# Fitting an antibody to an acidic helical surface

How do you grip a protein surface that is comfortable in water? This site on UPF0342 protein BK133_09445 is mostly helical and mixes aspartates and glutamates with a few nonpolar side chains. A binder, here an antibody Fv, must repay each charged group it covers for the water it displaces.

Target: MNIHDKAYELAKALKESEEANLLKLAKEAAQADAEAKSMLDDFRERQAFLQQKMMAGEEPSAEDMEKMNKLYETISANPLIGKLLDAERRFAVVFEDVNRIISDVLKSIVD

Starting Fv: VH: EVTLKESGPALVKPTQTLTLTCTFSGFSLSINKMGVGWIRQPPGKALEWLANIFWKGGTKYNPSLKNRLTISKDTSKNQVVLTMTNMDPVDTATYYCARTTNGIFLVWGQGTMVTVSS VL: DIQMTQSPSSLSASVGDRVTITCLASEDISNYLAWYQQKPGKAPKLLIYAADKLESGVPSRFSGSGSGTDYTLTISSLQPEDFATYYCQQYYTKPYTFGGGTKVEIK

Structure prediction before any mutation:
Amino acid sequence: MNIHDKAYELAKALKESEEANLLKLAKEAAQADAEAKSMLDDFRERQAFLQQKMMAGEEPSAEDMEKMNKLYETISANPLIGKLLDAERRFAVVFEDVNRIISDVLKSIVD
Amino acid sequence: EVTLKESGPALVKPTQTLTLTCTFSGFSLSINKMGVGWIRQPPGKALEWLANIFWKGGTKYNPSLKNRLTISKDTSKNQVVLTMTNMDPVDTATYYCARTTNGIFLVWGQGTMVTVSS
Amino acid sequence: DIQMTQSPSSLSASVGDRVTITCLASEDISNYLAWYQQKPGKAPKLLIYAADKLESGVPSRFSGSGSGTDYTLTISSLQPEDFATYYCQQYYTKPYTFGGGTKVEIK
């Protein structure tokens, strides 16, 4: 049994999953639509700003979180962005499940 | 207050090109990050979406009419122009422009009736 | 193209009645549905978007519900000014398409 061969099989399975394919298609559709792309770029810019604050050790204020929640609600009203956000969420669940399986192995060895 | 008004010919002959202008006030495409769309309604029939133009100039067209439609904007004049080629009597309808975002039509003009007849 | 089927095509009702209008999409539209009111000789007016969200300035007697392919507009207590034709519209995918309309008439 070769661990690296199994890891490549897992990566291929993730890449070929329904969740990954839907995410890819949703991303391409949103990028091809001028309205959706502009709204998404604005959202990603604000998201990156908050990430920079957290990396600098600052906690986001309640006002910052409220503004992000309202912006998220606004952009999700666009059907293309809504599909993208949903596809991202679904793929994140799959990825988290895989990470949990791997982490459980390490915990069982070191425990 | 947001208002939109359609202008153009009331009568067009078959095969001619229709040009409609939407003049709007109470919002700006660039400042409010909004679009303008066109919808038509044949007498006594359902509404049919035609085209949208967005604040950065991107356009969307109804695929069934794509080859006949052109939508453009003049932001400095607060105007959007729709051109429809090769008019036919089946294109007789009231034509509306509307403020739009995300495929929703928020505020509509009063409409202009266009009759296509020989 | 997503076909939107409204029912009934017309109905007669009295002031104070509860009115329910149904809109059926030919495929799942994930709540990307709007409702419009159109009075004779007038342009449509947006009532509801996202299946159940009331547009600003629209009376609370209007409500929307549903999911997937089946959507409903409800007027809880019909008023004289509510006699009009109502259209549903999906904005899930292009082309954006409208239902055939439901005419609400005074009994």

All structures and outcomes here are computed, and none comes from an experiment. H: and L: mark the antibody's heavy and light chains, while unprefixed residues belong to the target. Numbering is sequential along each chain. Every step mutates the parent, the best design so far.

## 1. L:Tyr91Phe and L:Tyr92Arg

In CDR-L3, L:Tyr91 rests on Pro79 and L:Tyr92 on Lys83. What happens when they become phenylalanine and arginine?

Prediction: Computed binding is about level, so the parent stays. L:Phe91 only grazes Ala77 and Pro79, and L:Arg92 puts a positive charge near Lys83. A new contact between H:Lys33 and Asp42 may offset these drawbacks.

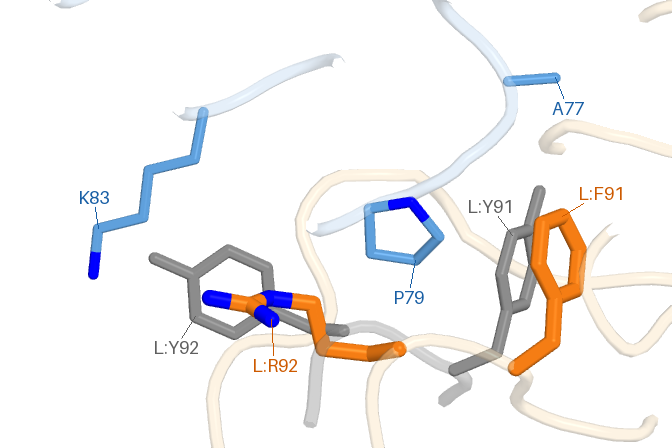
L:Tyr91Phe and L:Tyr92Arg beside Ala77, Pro79 and Lys83, with old side chains gray, new ones orange and target residues blue. These views use one predicted model apiece and draw its polar contacts as dashes; the text goes by what most predictions agree on, which may be fewer bonds.

## 2. L:Tyr32Thr

L:Tyr32, in CDR-L1, lies against Ala77 and Pro79 and hydrogen-bonds to the Ser76 backbone. Can threonine stand in?

Prediction: The variant scores far below the parent and has no reliable pose. Threonine keeps a hydroxyl but probably lacks the ring's reach and surface.

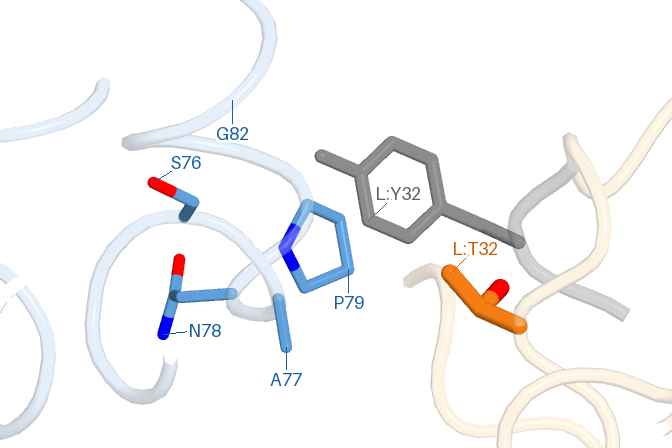
L:Tyr32Thr near Ser76, Ala77 and Pro79.

## 3. H:Phe54Lys and L:Tyr32Phe

H:Phe54, in CDR-H2, leans on Glu35. What if it becomes lysine while L:Tyr32, the partner of Ser76, loses its hydroxyl?

Prediction: Computed binding goes down sharply, and the placement becomes uncertain. Lost packing, a lost hydrogen bond or both could be responsible.

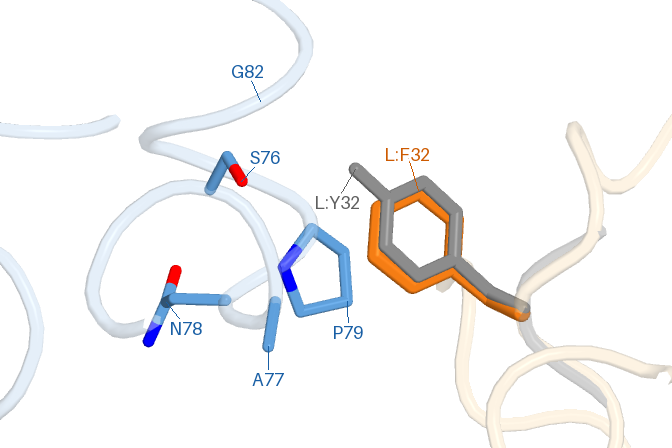
L:Tyr32Phe laid onto the parent's pose, near Ser76, Ala77 and Pro79.

## 4. H:Lys60Tyr and L:Tyr32Ser

H:Lys60, in CDR-H2, forms salt bridges with Asp33 and Glu35. How does tyrosine fare there, with serine replacing the L:Tyr32 ring over Pro79?

Prediction: The pair comes out behind, with no dependable pose. It removes both a complementary charge and a packing surface, and either might matter.

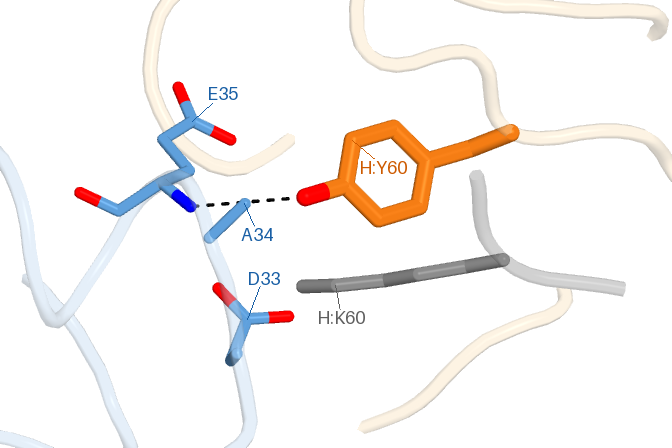
H:Lys60Tyr beside Asp33, Ala34 and Glu35.

## 5. L:Tyr32Pro

Could proline's compact ring take over from L:Tyr32 against Ala77 and Pro79?

Prediction: This variant is predicted to bind far worse and cannot be placed with confidence. Proline donates no hydrogen bond and may also distort the loop.

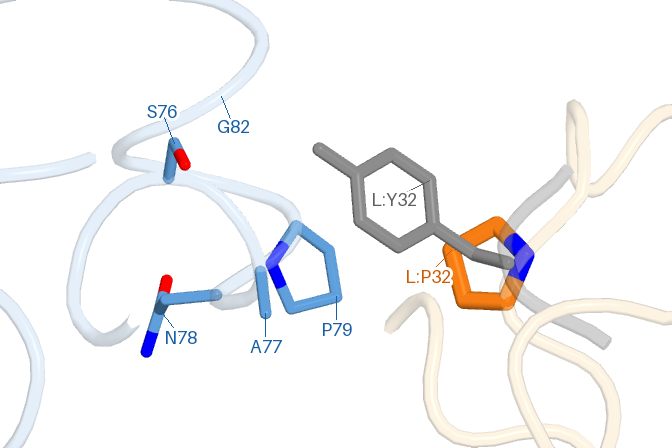
L:Tyr32Pro with Ser76, Ala77 and Pro79.

## 6. L:Tyr32Val

Ala77 and Pro79 are both nonpolar, so would valine suit them in place of L:Tyr32?

Prediction: Valine is far inferior by the score, and its pose is unresolved. Nonpolar character alone seems insufficient here.

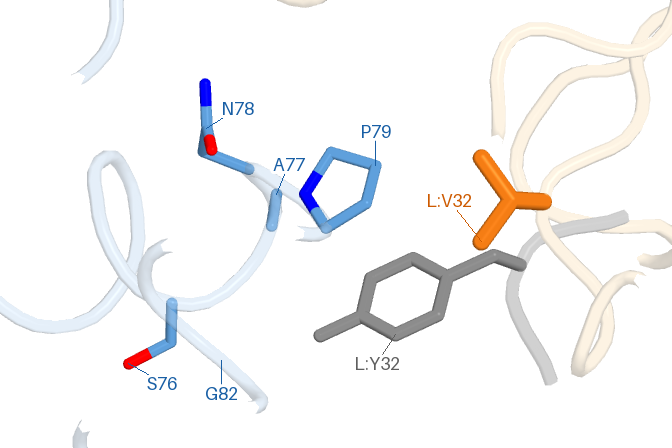
L:Tyr32Val near Ser76, Ala77 and Pro79.

## 7. H:Phe54Val and L:Tyr91Arg

H:Phe54 meets Glu35, and L:Tyr91 meets Pro79. What comes of exchanging these rings for valine and arginine?

Prediction: Computed binding goes down, and no clear pose emerges. Lost aromatic packing is a plausible cause, at either position.

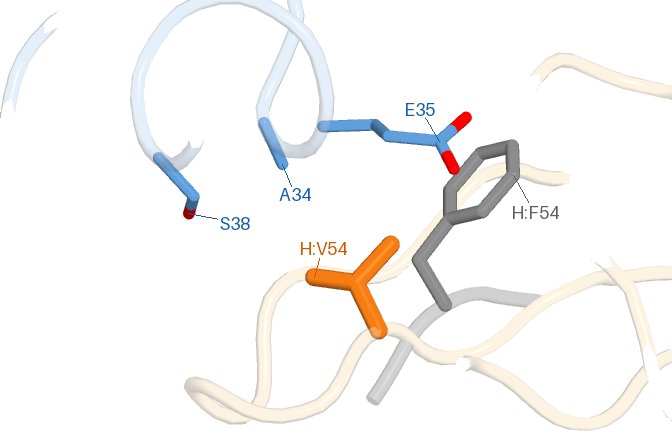
H:Phe54Val beside Ala34, Glu35 and Ser38.

## 8. H:Thr100Arg and L:Pro95Leu

Neither H:Thr100 in CDR-H3 nor L:Pro95 in CDR-L3 touches the target consistently. Do arginine and leucine make a difference?

Prediction: The variant falls far behind, without a trustworthy pose. Direct contacts do not explain this, though the loops may change shape.

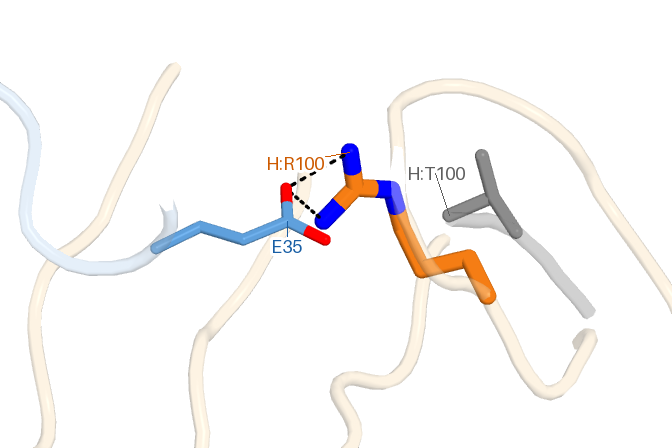
H:Thr100Arg with Glu35.

## 9. H:Asn102Phe and L:Tyr32Phe

H:Asn102, in CDR-H3, nestles against Ala77 and Asn78, hydrogen-bonding to Asn78 and, through its backbone, to Glu35. What if both it and L:Tyr32, over Pro79, become phenylalanine?

Prediction: The design is predicted to bind much worse, and its placement is unclear. Phenylalanine's side chain cannot form these residues' hydrogen bonds, a likely cost that cannot be assigned to one mutation.

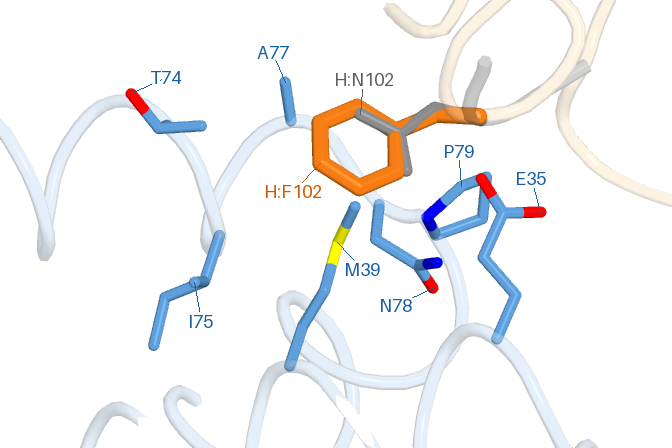
H:Asn102Phe among Glu35, Thr74, Ala77 and Asn78.

## 10. H:Lys33Gly

H:Lys33, in CDR-H1, has no lasting target contact. What does removing its side chain do?

Prediction: Computed binding goes up, and this becomes the parent. H:Gly33 just brushes Met39, but H:Asn32 now touches and hydrogen-bonds to Asp42, and H:Trp55 meets Met39. L:Tyr32 loses its bond to Ser76. Less bulk or more flexibility probably lets the neighboring residues settle closer.

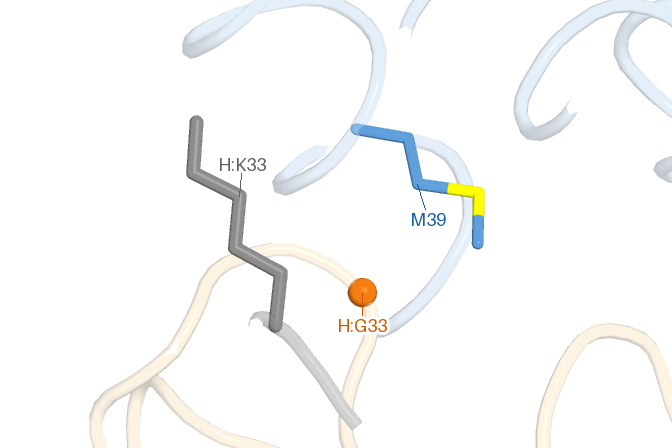
H:Lys33Gly near Met39, with the old binder laid onto the new pose.

## 11. H:Lys60Arg

H:Lys60 pairs with Asp33 and Glu35. Does arginine, with the same charge, serve equally?

Prediction: It scores far below the parent and yields no convincing pose. Its broad guanidinium group may fit poorly despite the matching charge.

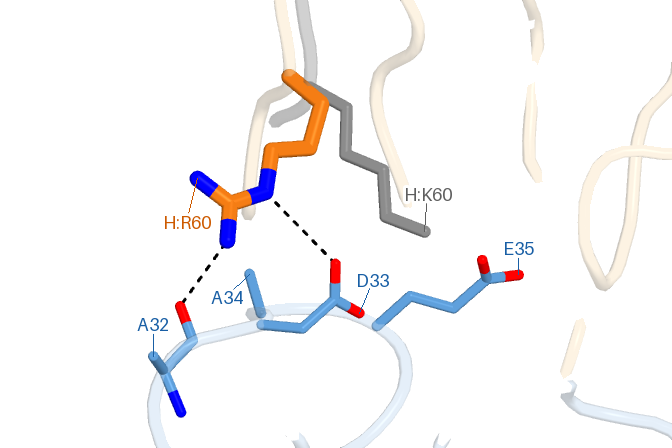
H:Lys60Arg beside Asp33, Ala34 and Glu35.

## 12. H:Gly33Pro and H:Gly35Ser

In CDR-H1, H:Gly33 skims Met39, while H:Gly35 makes no regular target contact. How do proline and serine compare?

Prediction: Computed binding goes down steeply, leaving the pose in doubt. The loop may need glycine's small size or backbone freedom at one or both positions.

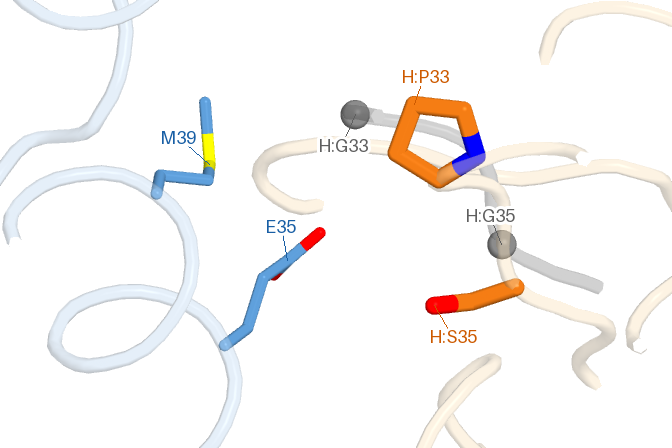
H:Gly33Pro and H:Gly35Ser with Glu35 and Met39.

## 13. H:Asn32Ser and H:Gly103Ser

H:Asn32 touches and hydrogen-bonds to Asp42, and H:Gly103, in CDR-H3, grazes Glu35. What if both become serine?

Prediction: The pair comes out ahead and is carried forward. H:Ser32 keeps the Asp42 bond, and H:Ser103 still only grazes Glu35. H:Phe54 gains packing with Ala34 and H:Lys60 with Asp33, while H:Asn102 loses it with Met39 and Ala77. A small shift in seating may explain the gain, but neither mutation is isolated.

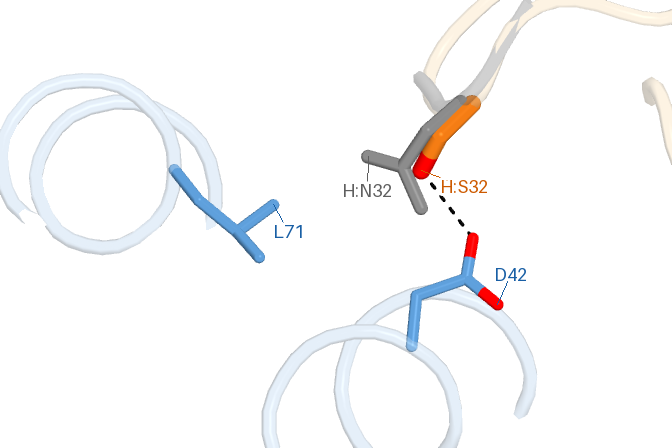
H:Asn32Ser with Asp42 and Leu71.

## 14. H:Thr101Phe

H:Thr101, in CDR-H3, lightly touches Glu35, Met39 and Thr74. What would a large ring do here?

Prediction: The variant is inferior by the score. H:Phe101 does press against Met39 and Thr74, and L:Tyr32 reaches Asn78, so the contacts leave the decline unexplained.

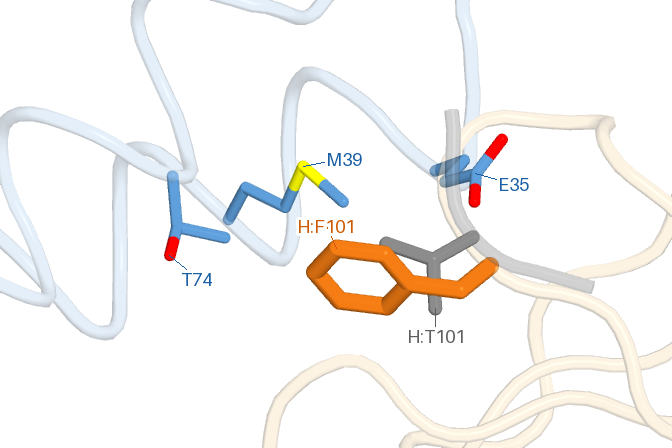
H:Thr101Phe among Glu35, Met39 and Thr74.

## 15. H:Lys60Asn and H:Ser103Gly

H:Lys60 bridges to Asp33 and Glu35, and H:Ser103 brushes Glu35. What follows when the first becomes asparagine and the second returns to glycine?

Prediction: The design is predicted to bind better and becomes the parent. H:Asn60 hydrogen-bonds to Asp33 and the Ala34 backbone, L:Lys94 takes up a salt bridge with Asp33, and H:Asn102 regains Ala77. This network may outweigh the lost bridges, although either mutation could contribute.

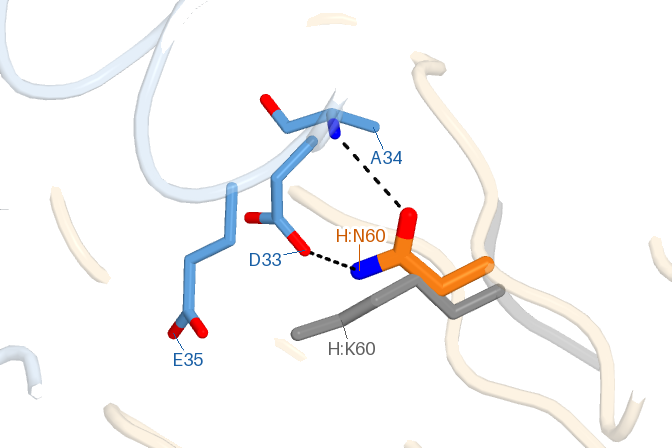
H:Lys60Asn beside Asp33, Ala34 and Glu35.

## 16. H:Asn60Tyr and L:Lys94Asp

H:Asn60 bonds to Asp33 and Ala34, while L:Lys94, in CDR-L3, pairs with Asp33. Can tyrosine and aspartate take their places?

Prediction: The variant scores far below the parent, with no settled pose. Repulsion from Asp33 and crowding by tyrosine are both plausible.

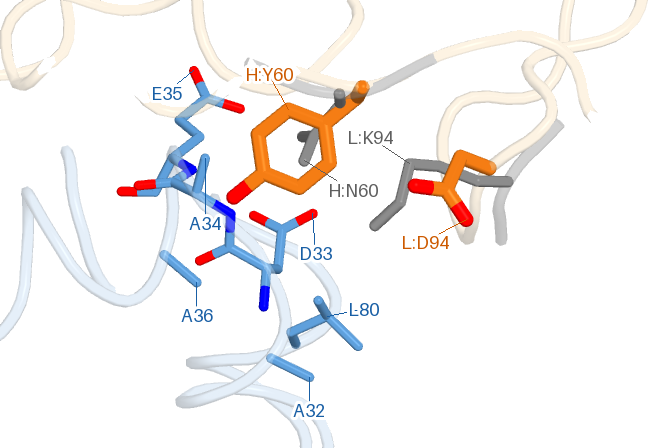
H:Asn60Tyr and L:Lys94Asp laid onto the parent's pose, near Asp33, Ala34 and Glu35.

## 17. H:Lys56Gln and H:Asn60Trp

H:Lys56, in CDR-H2, lies along Ser38 and forms salt bridges with Asp42 and Glu45. What if it becomes glutamine while tryptophan replaces H:Asn60 beside Asp33 and Ala34?

Prediction: Computed binding goes down a long way. H:Gln56 hydrogen-bonds to Ser38 and Asp42, but both salt bridges vanish. H:Trp60 touches and bonds to Asp33 while giving up Ala34, and nearby packing rearranges. Lost charge, added bulk or both may be the cause.

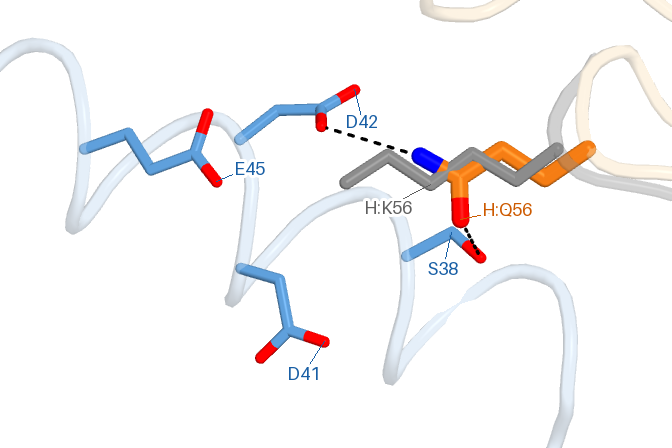
H:Lys56Gln with Ser38, Asp42 and Glu45.

## 18. L:Tyr32Glu

In this parent, L:Tyr32 simply rests on Pro79. Can glutamate do that job?

Prediction: It comes out behind. L:Glu32 still meets Pro79, but H:Asn102 loses its Ala77 contact and a hydrogen bond to the Thr74 backbone. Tyrosine may help hold CDR-H3 against the target.

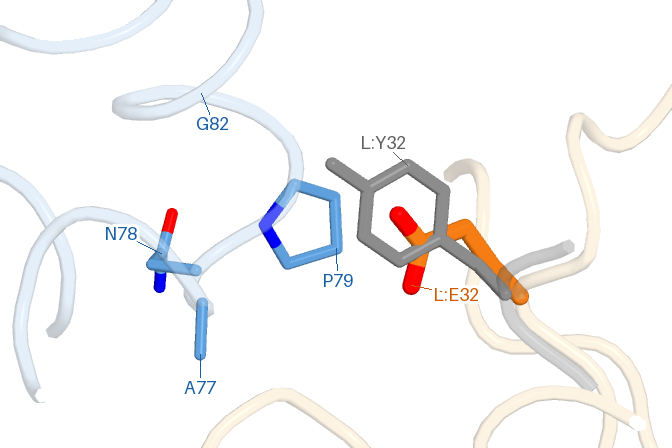
L:Tyr32Glu near Ala77, Asn78 and Pro79.

## What this target wants

The best design comes from step 15. It carries H:Asn32Ser, H:Lys33Gly and H:Lys60Asn, scores far above the start and has a confidently modelled interface.

Final Fv: VH: EVTLKESGPALVKPTQTLTLTCTFSGFSLSISGMGVGWIRQPPGKALEWLANIFWKGGTNYNPSLKNRLTISKDTSKNQVVLTMTNMDPVDTATYYCARTTNGIFLVWGQGTMVTVSS VL: DIQMTQSPSSLSASVGDRVTITCLASEDISNYLAWYQQKPGKAPKLLIYAADKLESGVPSRFSGSGSGTDYTLTISSLQPEDFATYYCQQYYTKPYTFGGGTKVEIK

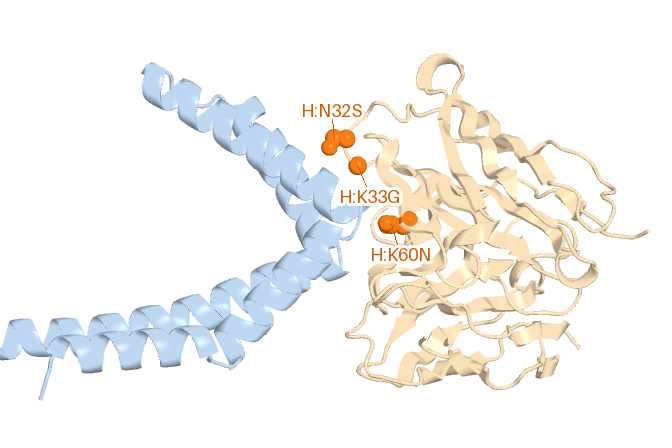
The final complex, with the target pale blue, the binder pale orange and side chains that differ from the start as orange spheres.

Along the acidic stretch, the predictions favor well-placed lysines alongside short polar side chains. H:Lys56 pairs with Asp42 and Glu45, and L:Lys94 with Asp33. H:Ser32 hydrogen-bonds to Asp42, and H:Asn60 to Asp33 and Ala34. H:Asn102 links the two parts of the site, bonding to Glu35, Thr74 and Asn78.

Aromatic rings supply much of the modelled packing: H:Phe54 on Ala34 and Glu35, H:Trp55 on Ser38, Met39 and Asp42, and L:Tyr32 on Pro79. L:Tyr92 covers Lys83, though it and L:Tyr91 appear more tolerant of change.

The predictions also favor glycine at H:33 and keeping tyrosine at L:32, where every variant with a replacement scores lower. They argue against arginine or large rings at H:60 and phenylalanine at H:101. Less certainly, because those mutations come in pairs, they disfavor giving up H:Phe54, H:Lys56, H:Asn102 or L:Lys94. On this surface, fit appears to count for more than simply adding positive charge or contacts.